# Nanobody swaps against a Streptomycetaceae ABM domain-containing protein

The target is an ABM domain-containing protein from Streptomycetaceae.

Target sequence: MAIFMHASLPGVTTAQYDALNAELQALPGDTYAGCLTHVCVPSASGLEVFDLWESQQAMDDFFARMMPVAERQNMTPSGEPPTVSEVHHHWMAGG

Starting nanobody, numbered sequentially rather than by an antibody scheme: QVQLVESGGGMVQPGGSLRLSCAASGFTLSYFWMSWVRRAPGKGPEWVSTIRFNSGTTSYADSVKGRFTISRDNAKNTLYLQMNSLKPEDTALYYCARLIKYGNKLTPDHWGQGTQVTVSS

This is the structural model for those sequences.
Amino acid sequence: MAIFMHASLPGVTTAQYDALNAELQALPGDTYAGCLTHVCVPSASGLEVFDLWESQQAMDDFFARMMPVAERQNMTPSGEPPTVSEVHHHWMAGG
Amino acid sequence: QVQLVESGGGMVQPGGSLRLSCAASGFTLSYFWMSWVRRAPGKGPEWVSTIRFNSGTTSYADSVKGRFTISRDNAKNTLYLQMNSLKPEDTALYYCARLIKYGNKLTPDHWGQGTQVTVSS
Repeated sequence: MAIFMHASLPGVTTAQYDALNAELQALPGDTYAGCLTHVCVPSASGLEVFDLWESQQAMDDFFARMMPVAERQNMTPSGEPPTVSEVHHHWMAGG
Repeated sequence: QVQLVESGGGMVQPGGSLRLSCAASGFTLSYFWMSWVRRAPGKGPEWVSTIRFNSGTTSYADSVKGRFTISRDNAKNTLYLQMNSLKPEDTALYYCARLIKYGNKLTPDHWGQGTQVTVSS
């Protein structure tokens, strides 16, 4: 079951986000396995992240890989969990 | 600093119940996969149960399925293991563990000192 995730990252800059992704891309294996689409946009308070995952398990696996890296980079979560919705339908032009 | 402190163990008769607690500090427990692992006298570690990040999806070793329930209270940053219908073979030192994934391997990166559960008549 595909899922859509939204996370707010208050106080996080694009430079911090880029540094996190650079380390995640260097990890062994396929860190982003099961991610269908990832969008990160600036907001007034920080960043907003929107992901389409092919399954809840894929997202959970990613967080297990990502969280220790985020801790080392002092990017601990602010306490608000991401919101998750079941996807009825998704489609991508040019596929 | 990441810390996990288990409590709630004790002596109980067969058929009894105990609830173990694992107080987490230095991190937000709900953002990690968490598990319970036990070590019986003279034996190696045995996985008991896991609760996933976010969804709270749970899994159990066959030996405890239907008798044990893993849960968490995010407001208290605490993991629980409810143990019902306890048997002598459940006697062990029980640890909670925080899990991370490196490559494709799910691995504990922190655990506590454990809490002793003893089931005997």

All structures and binding effects below come from a prediction model, and none from laboratory measurement.

## 1. W33Y/Y102I

Against the starting design, W33Y/Y102I is predicted to leave binding about unchanged. In CDR1, W33 rests on target D60 and hydrogen-bonds to its backbone. Tyrosine instead hydrogen-bonds to target Q57 and D61 while touching D60 and A64. In CDR3, isoleucine gives up Y102's contact with target P28. The swaps may be neutral or may cancel, and the start remains the incumbent.

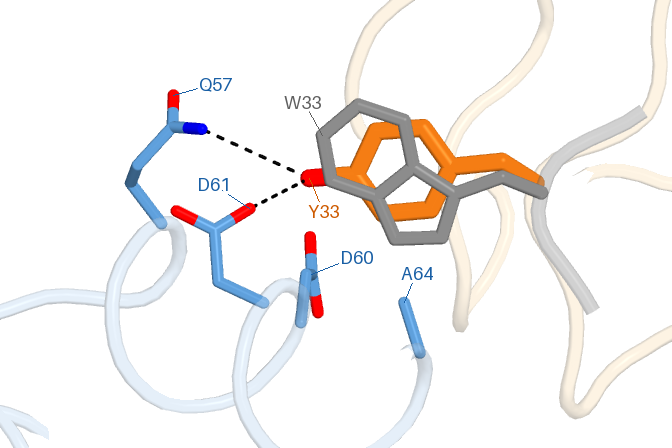
W33Y beside target Q57, D60, D61 and A64, with the old side chain gray, the new one orange and target residues blue. Dashes in these pictures mark polar contacts in a single prediction; the text goes by what most predictions agree on, which may be fewer bonds.

## 2. N104L

N104L leaves the nanobody a far weaker predicted binder. The CDR3 asparagine hydrogen-bonds to target R65, which a leucine side chain cannot do. However, the model cannot place this mutant reliably, so there are no new contacts to explain a loss this large.

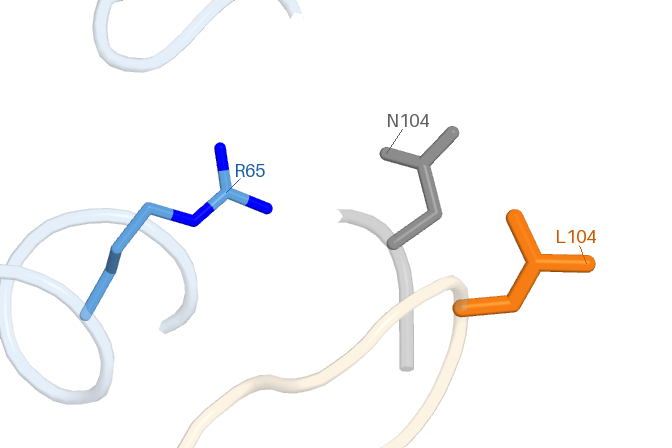
N104L next to target R65.

## 3. F32W/W33Y/I100V

With F32W/W33Y/I100V, predicted association is strongly favored over the incumbent. In CDR1, F32 touches only target M67, whereas the larger tryptophan also covers P68 and E71. Binder Y33 again bonds to target Q57 and D61, and V100 in CDR3 keeps isoleucine's contact with target P68. Elsewhere, binder N104 loses its bond to target R65, and binder D109 approaches the like-charged target E71.

Broader packing at position 32 is a plausible source of the gain, though this mutant doesn't isolate it. All three swaps carry forward.

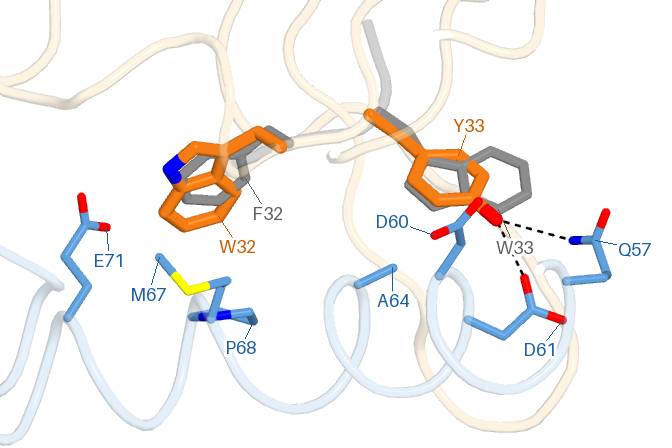
W33Y and F32W with target Q57, D60, D61, A64, M67, P68 and E71.

## 4. W32F/Y33W/Y102F

The W32F/Y33W/Y102F mutant shows much poorer predicted binding. Both CDR1 positions return to their starting contacts, giving up target P68 and E71 at position 32 and target Q57, D61 and A64 at position 33. Binder F102 only grazes target P28. Since V100 is still present, it seems insufficient to sustain the previous gain.

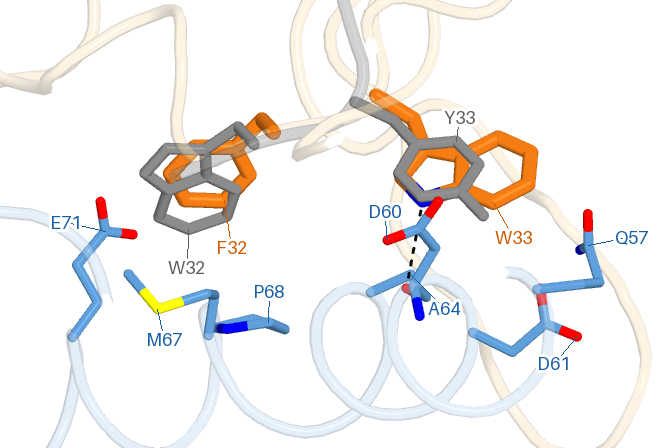
Y33W and W32F with target Q57, D60, D61, A64, M67, P68 and E71.

## 5. R52L

The model suggests that R52L hinders recognition of the target. In CDR2, R52 lies against target Q57 and D60, hydrogen-bonding to the first and forming a salt bridge with the second. Leucine retains only the packing on D60, so arginine's charged, hydrogen-bonding tip is probably what this spot rewards.

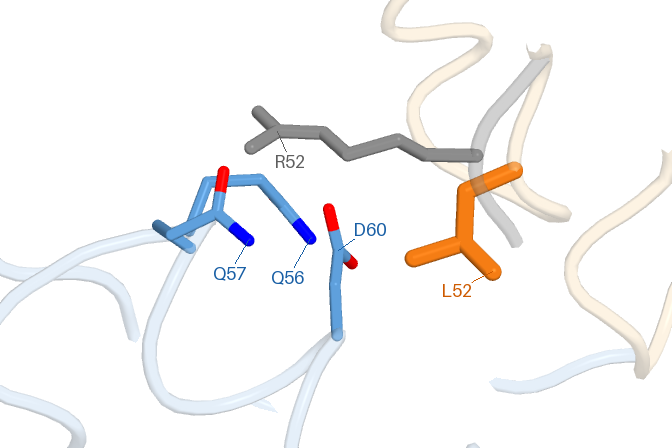
R52L near target Q56, Q57 and D60.

## 6. Y31S/Y33A/K101F

Against the incumbent, Y31S/Y33A/K101F is predicted to make a much poorer binder. It strips CDR1 of the Y31 ring, which touches target M67, P77, P81 and P82, and of the Y33 ring over target D60 and A64. In CDR3, it removes K101's salt bridge to target D61. No dependable bound arrangement emerges, and the blame can't be divided among the swaps.

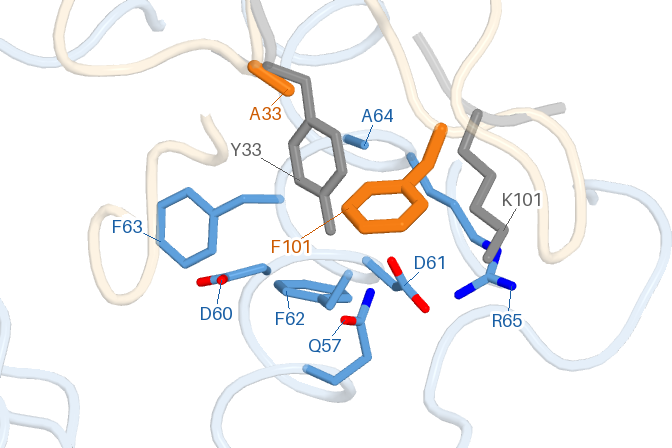
K101F and Y33A overlaid on the incumbent's pose, with target Q57 and D60 through R65.

## 7. R52Y/N54D/N104S

R52Y/N54D/N104S is expected to leave the nanobody a weaker binder. Y52 still touches target Q57 but loses arginine's hydrogen bond and salt bridge. Binder N54 (CDR2) and N104 only brush the target, and their replacements make no lasting contact. As with R52L, losing the arginine is a likely cause, though an added acid near target D60 could also contribute.

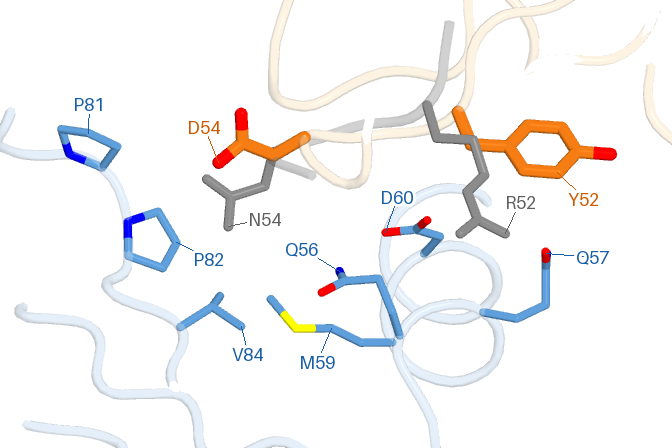
R52Y and N54D with target Q57, M59, D60, P81, P82 and V84.

## 8. R52W/R98N/K101Y

For the binder carrying R52W/R98N/K101Y, computed association is strongly disfavored relative to the incumbent. Each swap removes a salt bridge: binder R52 pairs with target D60, binder R98 (CDR3) with target E71, and binder K101 with target D61. The model finds no convincing placement. Shedding so much positive charge against an acidic surface may be the problem, as may the added aromatic bulk.

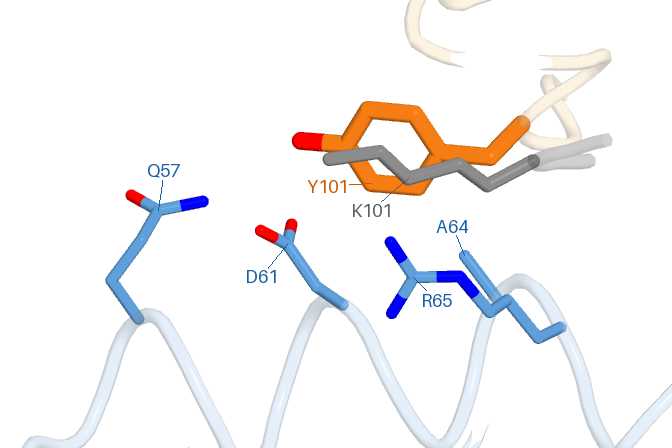
K101Y overlaid on the incumbent's pose, with target Q57, D61, A64 and R65.

## 9. N54P/K101L

The N54P/K101L mutant shows better predicted binding and becomes the incumbent. Where N54 hardly reaches the target, proline settles against target M59, D60, F63 and P82, and the backbone of binder S55 gains a hydrogen bond to D60. Proline's compact, nonpolar ring plausibly suits this largely hydrophobic patch and may steady the loop. Some contacts go, including binder Y31's with target M67.

L101 loses the salt bridge but keeps lysine's packing on target D61, A64 and R65 and its backbone bond to A64. It also removes a positive charge from beside R65. Either swap, or both, could supply the gain.

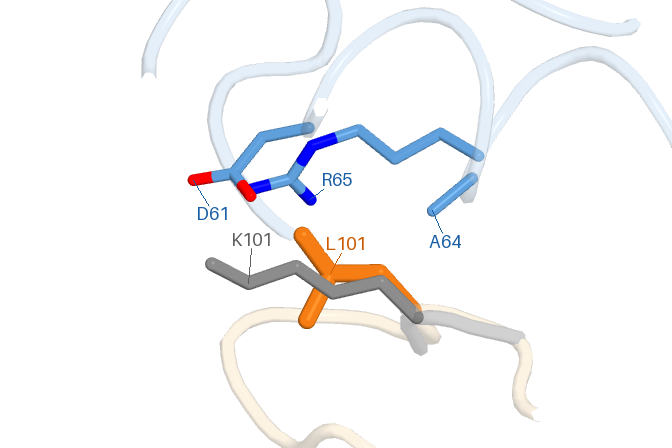
K101L against target D61, A64 and R65.

## 10. R52H/P54N/N104D

The model suggests that R52H/P54N/N104D impairs recognition. Histidine, shorter than arginine and mostly neutral, scarcely reaches target Q57 and D60. Asparagine at 54 gives up proline's close packing, and D104 loses the hydrogen bond that N104 makes to target R65 in this incumbent. Despite its opposite charge, the aspartate forms no stable pair with R65.

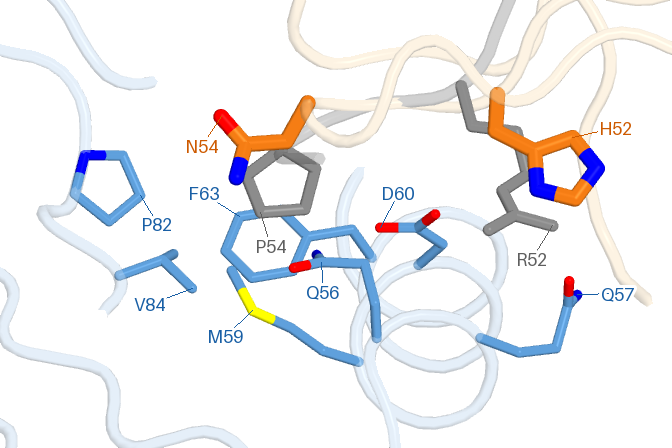
P54N and R52H with target Q57, M59, D60, F63 and P82.

## 11. Y33N/R52Y

Compared with the incumbent, Y33N/R52Y is predicted to give a poorer binder. N33 merely skims target A64, losing tyrosine's packing on target D60 and hydrogen bonding to D61. Y52 makes only glancing contact with D60. Both swaps loosen the hold on the same acidic stretch of helix, so both may contribute.

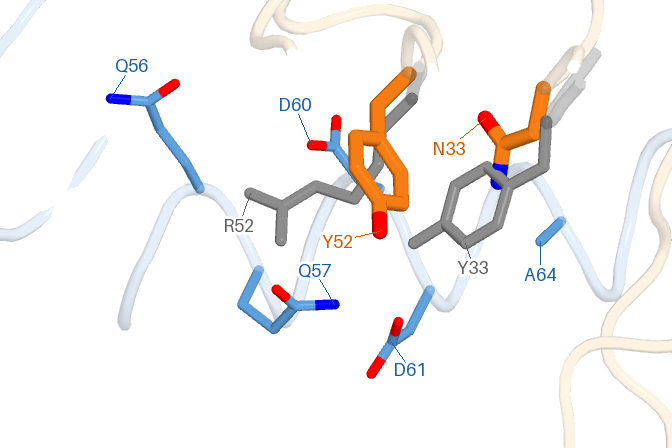
Y33N and R52Y beside target Q56, Q57, D60, D61 and A64.

## 12. S55N/R98V/L101R

S55N/R98V/L101R leaves a far weaker binder in the prediction. In the incumbent, S55 in CDR2 hydrogen-bonds to target D60, R98 pairs with target E71, and L101 lies against target R65. The swaps enlarge the serine, remove that salt bridge and return a positive charge to R65's neighborhood. The modelled complex is too uncertain to say which matters most.

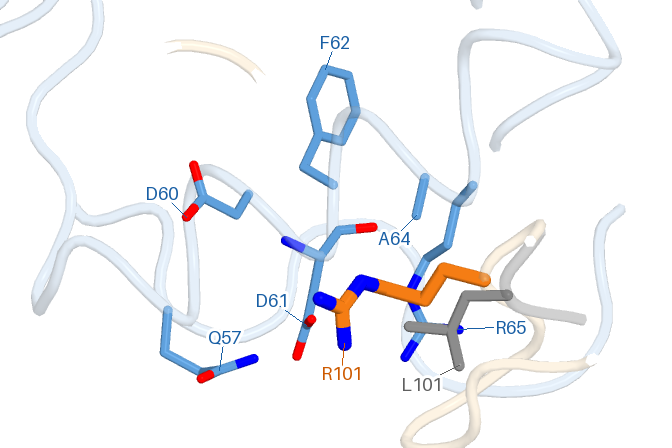
L101R overlaid on the incumbent's pose, with target D60, D61, A64 and R65.

## 13. P54N/L101I/Y102P

With P54N/L101I/Y102P, modelled association is heavily disfavored relative to the incumbent. Of proline's target partners, N54 keeps only M59, and binder S55 loses its backbone bond to target D60. I101 reproduces leucine's contacts, while P102 hardly meets target P28. The contacts point toward position 54, although a β-branched residue followed by proline could also strain CDR3.

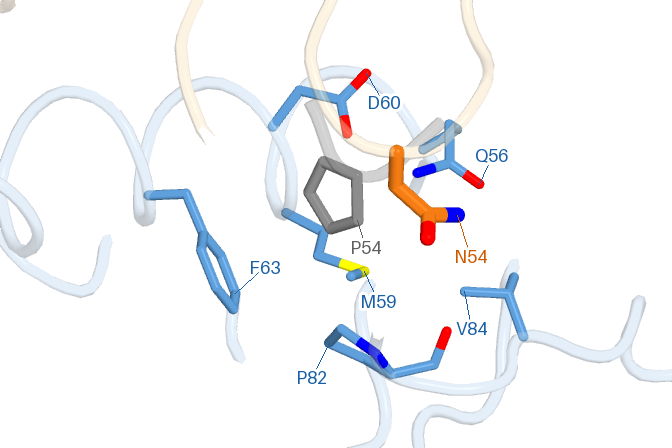
P54N among target Q56, M59, D60, F63, P82 and V84.

## 14. Y33W

The Y33W mutant shows better computed binding, and the swap carries forward. Tryptophan keeps the packing on target D60 and A64 and trades tyrosine's hydrogen bonding with target D61 for a bond to the D60 backbone. Its broader ring may fit the helix more closely.

This restores the starting residue, and suggests that W33Y was a passenger in mutant 3, although the surrounding sequence has since changed.

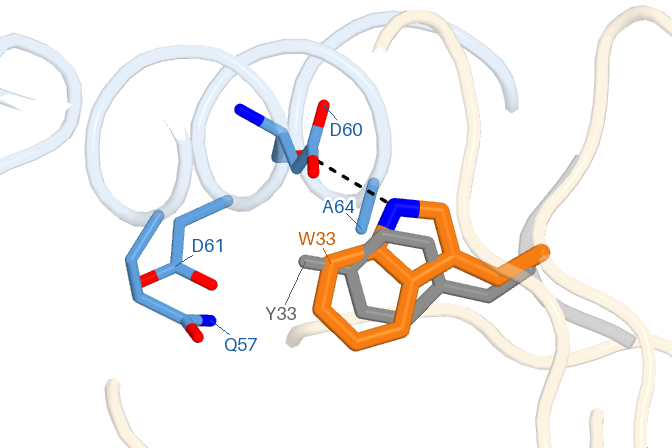
Y33W beside target Q57, D60, D61 and A64.

## 15. W32M

The model suggests that W32M hinders recognition of the target. Like phenylalanine before it, methionine reaches target M67 but not P68 or E71. This single swap supports the idea that hydrophobicity alone is not enough here, and that the wide indole ring helps by spanning a turn of helix.

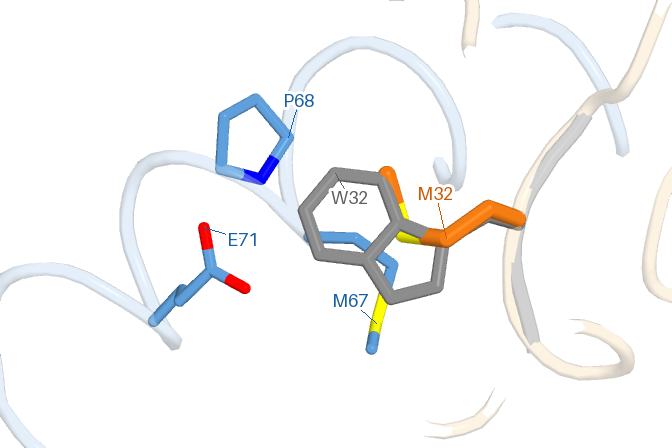
W32M against target M67, P68 and E71.

## 16. S55F

Against the incumbent, S55F is predicted to make a much poorer binder. Serine touches target Q56 and hydrogen-bonds to target D60 through its hydroxyl and backbone. Phenylalanine adds packing on target M59 and V84 but loses that bonding. The extra nonpolar contact apparently cannot replace a close polar fit to the carboxylate.

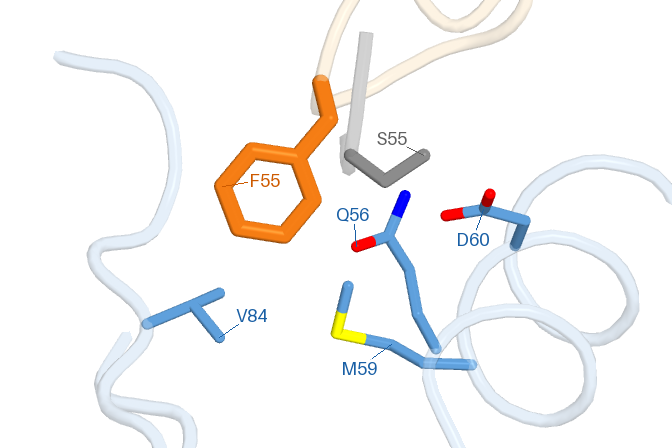
S55F near target Q56, M59, D60 and V84.

## 17. P54W

P54W is expected to leave the nanobody a far weaker binder. Tryptophan touches target M59, P82 and V84 and makes hydrogen bonds with D60 and P82, but loses proline's packing on D60 and F63. Nearby, binder T57 loses its bond to target Q56. The new contacts look reasonable and don't explain so large a drop; proline's size or backbone restraint may be what counts.

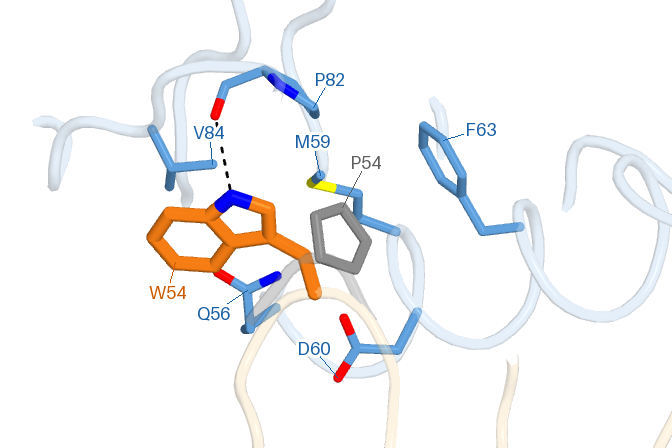
P54W among target Q56, M59, D60, F63, P82 and V84.

## 18. Y102R

For the binder carrying Y102R, predicted association is on par with the incumbent, which stays. Arginine loses tyrosine's contact with target P28 and finds no steady partner, so that contact appears dispensable. Binder R52 also stops packing against target Q57, with no evident cost.

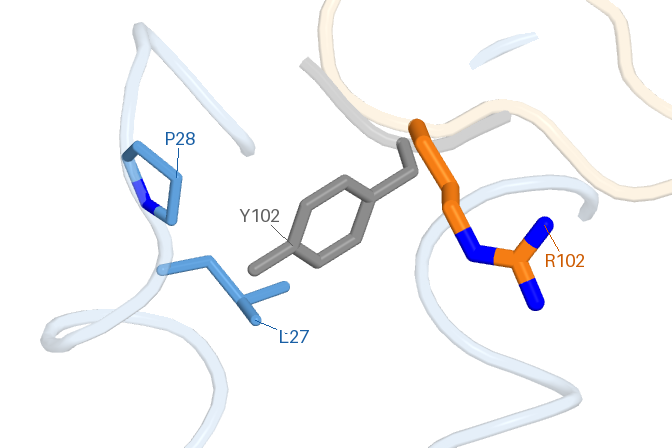
Y102R next to target L27 and P28.

## 19. S55P/Y102W

The S55P/Y102W mutant shows much poorer predicted binding. Proline has neither serine's hydroxyl nor its backbone NH, and the hydrogen bonding to target D60 disappears. Neighboring binder P54 also comes away from target M59 and D60. W102 touches target L27 as well as P28. Given the results for S55F and Y102R, position 55 is the likelier cause.

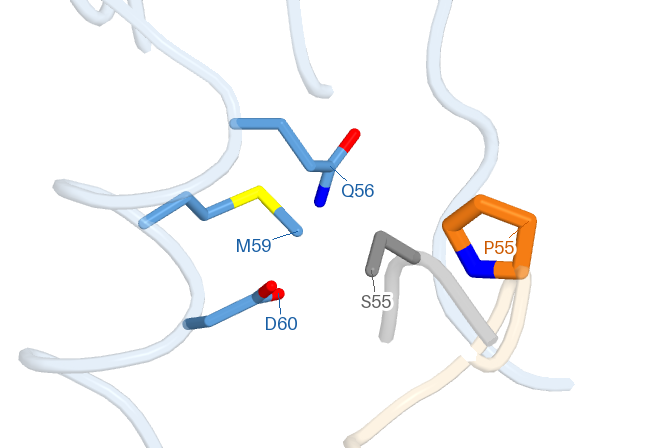
S55P near target Q56, M59 and D60.

## What this target wants from a binder

The best design is mutant 14, which carries F32W/N54P/I100V/K101L and is predicted to bind far better than the start.

Final sequence: QVQLVESGGGMVQPGGSLRLSCAASGFTLSYWWMSWVRRAPGKGPEWVSTIRFPSGTTSYADSVKGRFTISRDNAKNTLYLQMNSLKPEDTALYYCARLVLYGNKLTPDHWGQGTQVTVSS

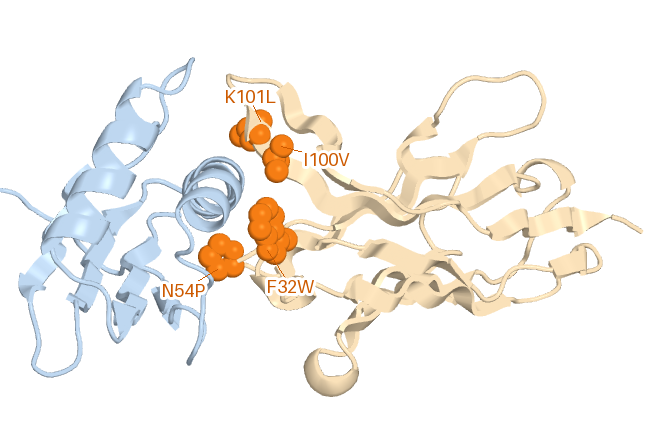
The final complex, with the target pale blue, the binder pale orange and side chains that differ from the start as orange spheres.

The predictions favor a binder that covers the target's helical surface from Q56 to E71. In CDR1, they prefer tryptophan at 32, across target M67, P68 and E71, and at 33, over target D60 and A64. In CDR2, they favor a close fit around target D60: arginine at 52 for the salt bridge, proline at 54 against target M59, F63 and P82, and a small hydrogen-bonding serine at 55. Single swaps support each of these choices.

The CDR3 evidence is less direct. The favored design pairs R98 with target E71, sets V100 on target P68, and lays L101 along target D61, A64 and R65 without needing a charge. Binder position 102 looks tolerant.

The predictions argue against smaller side chains at binder position 32, replacing R52, putting bulky aromatics at 54 or 55, and leucine at 104. Removing R98 is also risky, though it is only tested alongside other swaps. Around target D60 especially, they favor keeping the polar contacts over adding hydrophobic bulk.